# Shaping a minibinder against beta-lactamase

The target, beta-lactamase: MSVRSVVPGLWQVPIRYVNAFILDDGDGLTLIDTGMPGGHATILEAIRSLGRAPADVRRILVTHCHSDHSGGLAELKRATSAPAFMHPVDAAMVREGRALRPLSPAPGLLNRLVCRFLLPDAPTEVEPTAVEHEVADGDALPGGLRAIHVPGHCAGQIALHWPGRGGVLIAADAAANAFGLALSPMYEDLSEGRRSLARLSALDFEVAVFGHGRPILSGASKRFARMWPPAR

The starting design, a 78-residue minibinder: MSSDKRRQMAAFAKVVAQVEKAGISDGDKASLIVSTGLSEDTIDKAIDIVKKYDDGNFDDEADEEAIEIGENILEELD

The site takes in a helical stretch of the target from Leu109 to Asp121, along with loop residues including Arg16, Tyr17 and Phe179. All structures and outcomes here were model predictions, with nothing measured in the lab. Each round edited the best design so far and was compared with it.

## The binder's helices and loops

Round 1 tried M1S/A10L, at the binder's N-terminus and in helix 1. The starting design had no reliable placement on the target, so none of its residues had known contacts. The edits produced a predicted loss in binding. The variant could not be placed either, leaving no structural explanation.

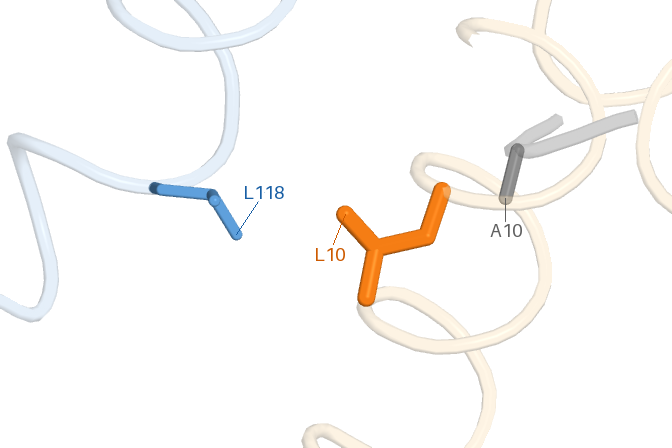
A10L near target Leu118, with the old side chain in gray, the new one in orange and target residues in blue. Here and below, any dashes link polar atoms that lie close in one sampled model; the text follows the consensus of the predictions, so the two can differ.

Round 2 enlarged a helix 1 alanine and lengthened a helix 4 acid with A17V/D63E. This variant was expected to be less able to bind, and its position remained uncertain.

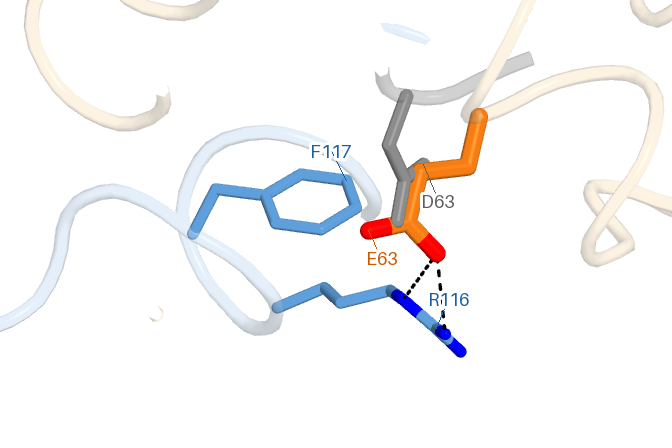
D63E with target Arg116 and Phe117.

Round 3, A10D/D63N, added a negative charge to helix 1 and removed one from helix 4. Put simply, the binder was predicted to stick less tightly, again without a dependable pose.

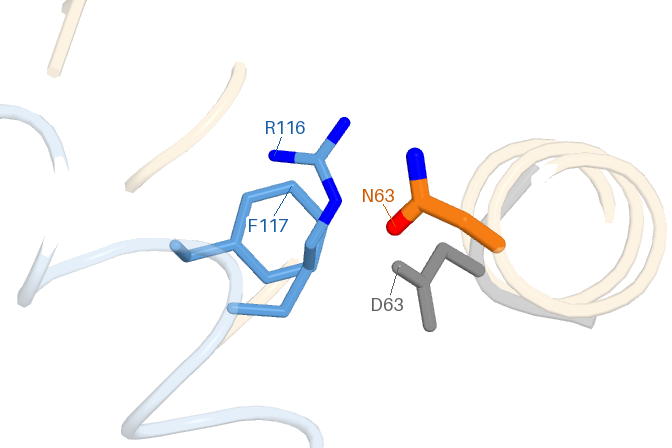
D63N with target Arg116 and Phe117, the old binder overlaid on the new pose.

Round 4 exchanged acids in helices 1 and 4 for leucine and glycine with E20L/D63G. The result was a looser binder in the model, with no trustworthy contacts to interpret.

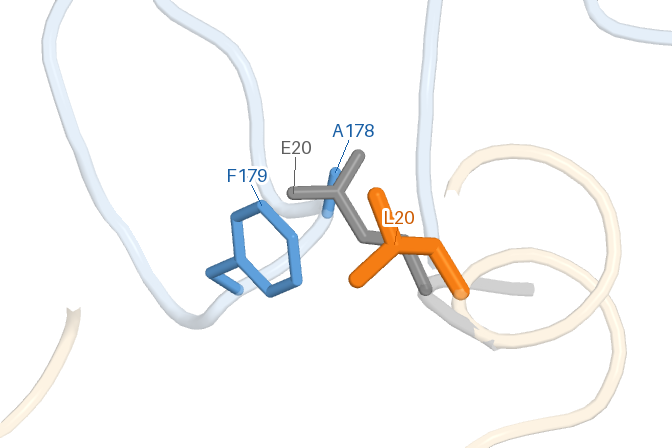
E20L with target Ala178 and Phe179, the old binder overlaid on the new pose.

Round 5, A10G/F58V, trimmed side chains in helix 1 and a loop. Computed binding fell, and the placement stayed unresolved.

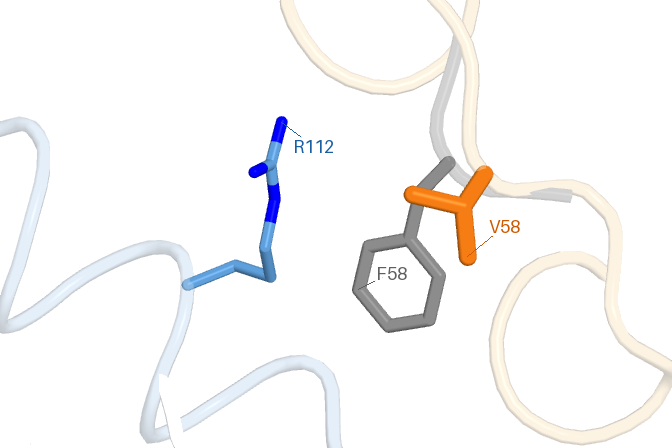
F58V with target Arg112, the old binder overlaid on the new pose.

Round 6 reversed a helix 1 charge and replaced a helix 3 aromatic ring with R6E/Y53M. The edits were predicted to leave the binder less able to bind, and no clear pose emerged.

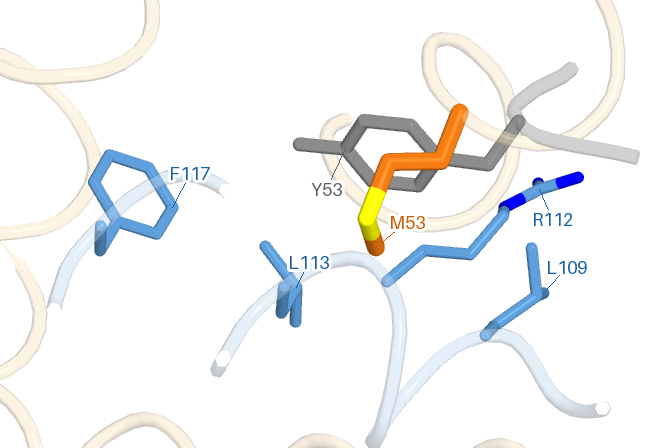
Y53M with target Leu109, Arg112, Leu113 and Phe117.

Round 7, A10Y/K14L, put a ring and a hydrophobic side chain on neighbouring turns of helix 1. The modelled grip weakened, with the pose still in doubt, so the starting design remained the best so far.

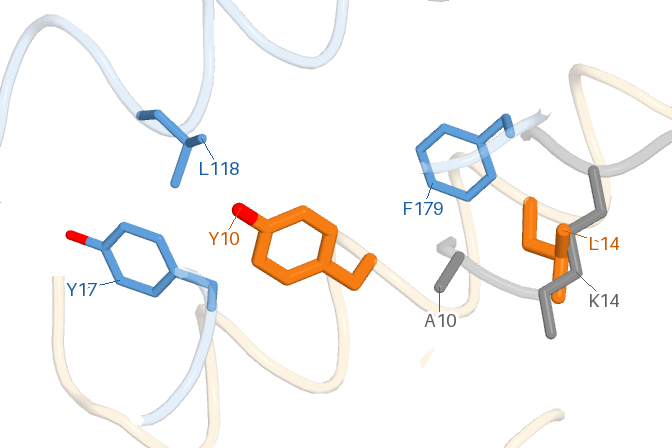
A10Y/K14L with target Tyr17, Leu118 and Phe179.

Round 8 replaced two small helix 1 residues with S3D/A13L. This was predicted to be a far tighter binder, and both edits were kept. It now had a credible pose, with binder Leu13 against target Leu110, Leu113 and Val114, while binder Asp3 only grazed target Arg16. Leucine suits a helix and reaches further than alanine, so it probably supplied an anchor in this hydrophobic patch.

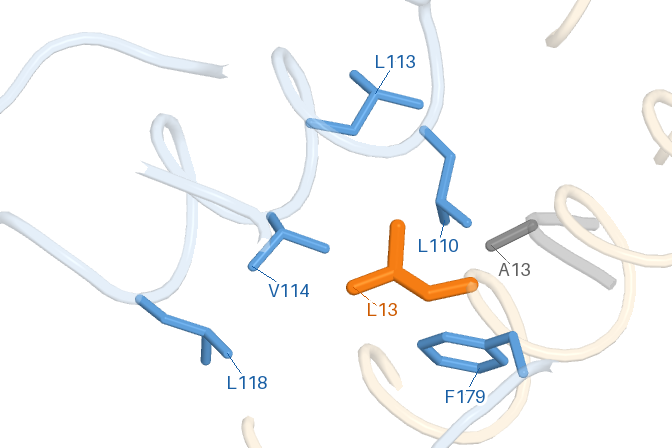
A13L with target Leu110, Leu113, Val114, Leu118 and Phe179.

## Along the target's helix

Round 9 tested E20Y/D63E. Binder Glu20 had rested on target Leu109 and Leu110 and hydrogen-bonded to their backbone. Binder Asp63 had lain against target Arg116 and Phe117, forming a salt bridge with the arginine.

The pair produced a large predicted loss in binding and was dropped. The reliable pose vanished too. Backbone NH groups at the start of a helix welcome a carboxylate, and tyrosine probably could not fill that role. The longer acid at position 63 may also have fitted poorly.

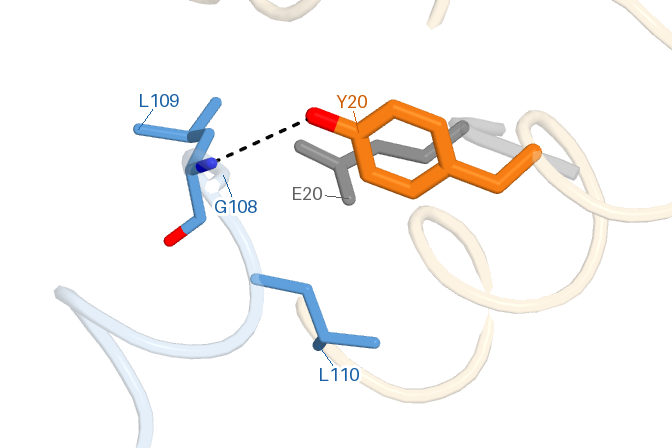
E20Y with target Gly108, Leu109 and Leu110.

Round 10 removed two acids with D3S/D59N. Binder Asp3 had brushed target Arg16, and binder Asp59, in a loop, had brushed target Arg116.

The variant was expected to bind about as well as before and was not adopted. Ser3 made no lasting contact, Asn59 still skimmed Arg116, and binder Asp63 lost its packing against that arginine. Both edited acids seemed dispensable, which pointed to Leu13 as the likelier source of the gain in round 8.

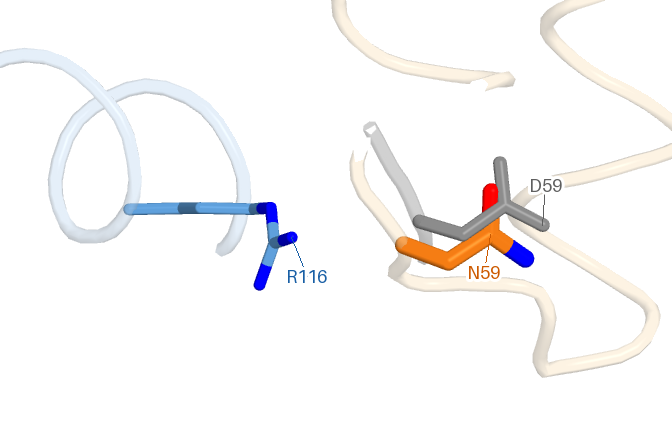
D59N with target Arg116.

Round 11 tried M9I/D63Y. Binder Met9, in helix 1, had leaned on target Phe117, and Asp63 still held its salt bridge to target Arg116.

The binder was predicted to stick far less tightly, and the edits were discarded. Ile9 reached target Phe117 and Leu118, and Tyr63 touched Phe117, but the salt bridge was gone. Elsewhere, binder Arg6 met target Tyr17, while binder Ala66 gained contact with Phe117 and Met1 lost it. The added packing may not have repaid the lost charge pair, though isoleucine's branched shape could also have suited the helix less well.

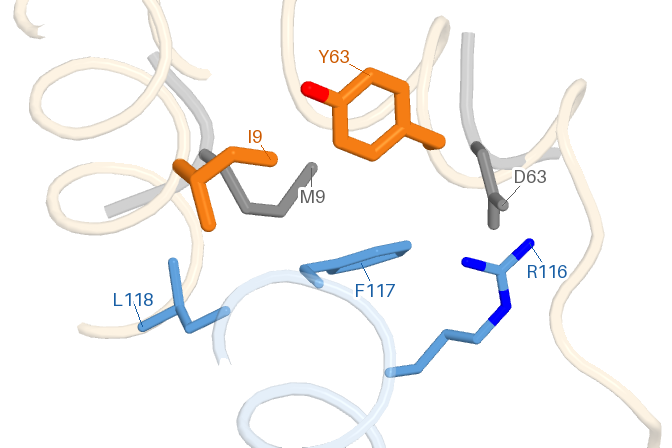
M9I/D63Y with target Arg116, Phe117 and Leu118.

## Helix 1 and the target's loops

Round 12 introduced R6L/A10F. Binder Arg6 had formed a salt bridge with target Asp121 but also sat near the like charge of target Arg16. Binder Ala10 had no consistent contact.

The result was a tighter binder in the model, and both edits were carried forward. Leu6 settled against target Tyr17, and Phe10 against Tyr17 and Phe179, while binder Met1 lost its contact with target Phe117 and its backbone hydrogen bond to Asp121. Relieving repulsion and covering aromatic surface plausibly outweighed these losses and that of the salt bridge.

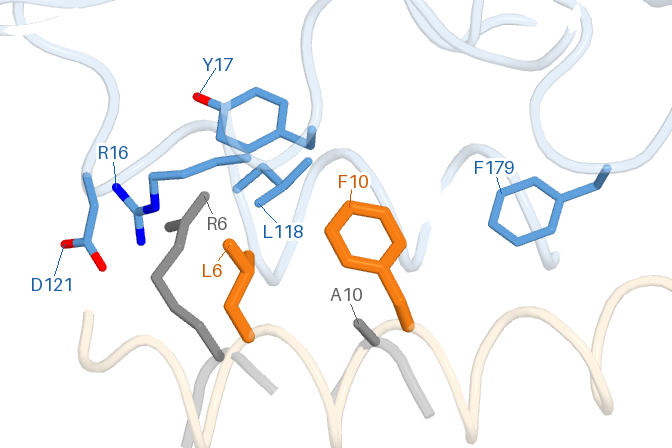
R6L/A10F with target Arg16, Tyr17, Leu118, Asp121 and Phe179.

Round 13 tested D3N/F10L. By now binder Asp3 formed a salt bridge with target Arg16, and Phe10 lay against target Tyr17 and Phe179.

The edits produced essentially no net change in predicted binding and were not kept. Asn3 hydrogen-bonded to Arg16, Leu10 made only glancing contact with Phe179, and binder Met1 regained its backbone hydrogen bond to target Asp121. Neither the charge at position 3 nor the ring at position 10 appeared essential, although the restored bond may have masked a cost.

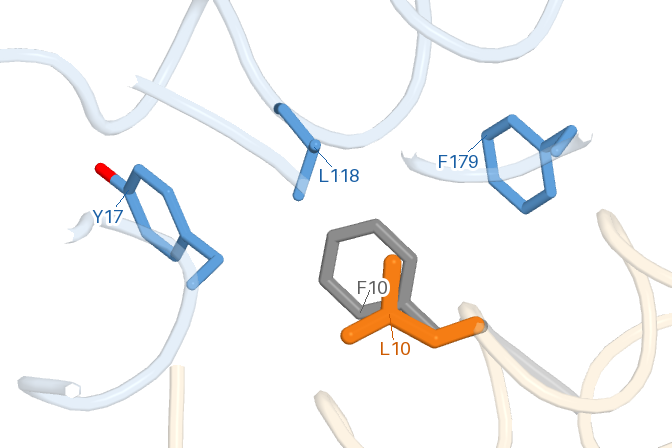
F10L with target Tyr17, Leu118 and Phe179.

Round 14 made the conservative swaps F10Y/L13M. Binder Phe10 had touched target Tyr17 and Phe179, while Leu13 had nestled among target Leu110, Leu113, Val114, Phe117 and Phe179.

This variant was predicted to be far less able to bind and was set aside. Tyr10 kept the same partners, but Met13 lost Leu113 and Phe117. Flexible, unbranched methionine probably filled the patch less well than leucine, though a penalty from the tyrosine's hydroxyl could not be excluded.

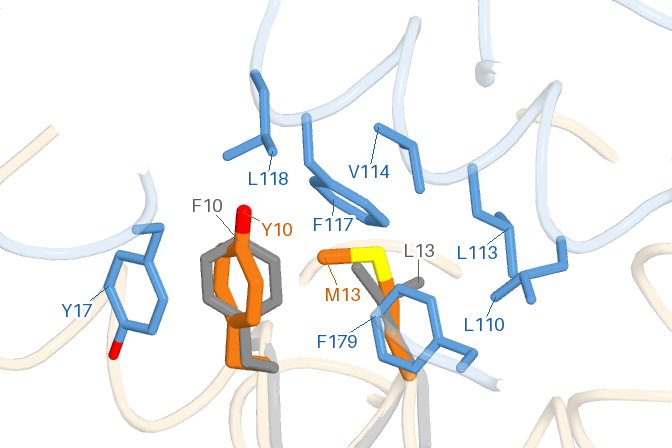
F10Y/L13M with target Tyr17, Leu110, Leu113, Val114, Phe117, Leu118 and Phe179.

## Helices 3 and 4 at the rim

Round 15 tried V50S/E65R. Binder Val50, in helix 3, had only just reached target Leu109, and Glu65, in helix 4, had no persistent contact.

The binder was predicted to stick more tightly, and both edits were kept. Ser50 still only grazed Leu109, and Arg65 made no stable contact. Binder Glu20 gained packing against target Gly108, while Phe58 lost contact with Leu109. These small shifts did not explain the gain.

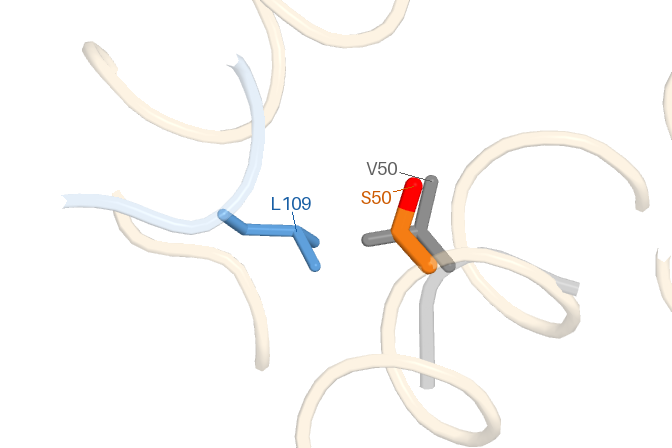
V50S with target Leu109.

## What this target wants

The best design overall combined S3D/R6L/A10F/A13L/V50S/E65R. It had a confidently modelled interface and was predicted to bind far better than the start.

The final sequence: MSDDKLRQMFAFLKVVAQVEKAGISDGDKASLIVSTGLSEDTIDKAIDISKKYDDGNFDDEADERAIEIGENILEELD

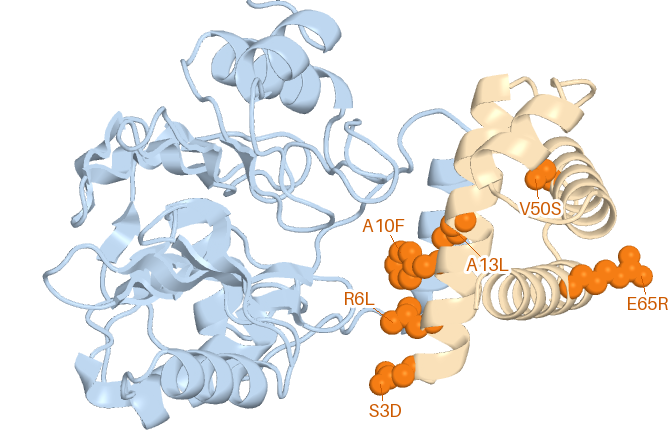
The whole final complex, with the target in pale blue, the binder in pale orange and side chains that differ from the start as orange spheres.

The predictions favored a hydrophobic face on binder helix 1, centred on Leu13 against target Leu110, Leu113, Val114, Phe117 and Phe179. Binder Met9, Phe12 and Val16 extended that face along the target helix, with Tyr53 and Phe58 also covering target Leu113. Toward the target's Tyr17 and Phe179, the model favored leucine at binder position 6 and phenylalanine or leucine at 10. Enlarging position 10 brought no gain in the variants that lacked Leu13.

Around this core, the predictions favored keeping binder Glu20 at the backbone of target Leu109 and Leu110, and Asp63 beside target Arg116. Every variant that changed either acid fared worse, though always with another edit present. Binder Asp54 also paired with target Arg112 but was never varied, while positions 3 and 59 tolerated neutral polar residues.

The predictions argued against a positive charge near target Arg16, against trading those well-placed acids for bulky rings, and against assuming that methionine can stand in for leucine at the centre of the interface.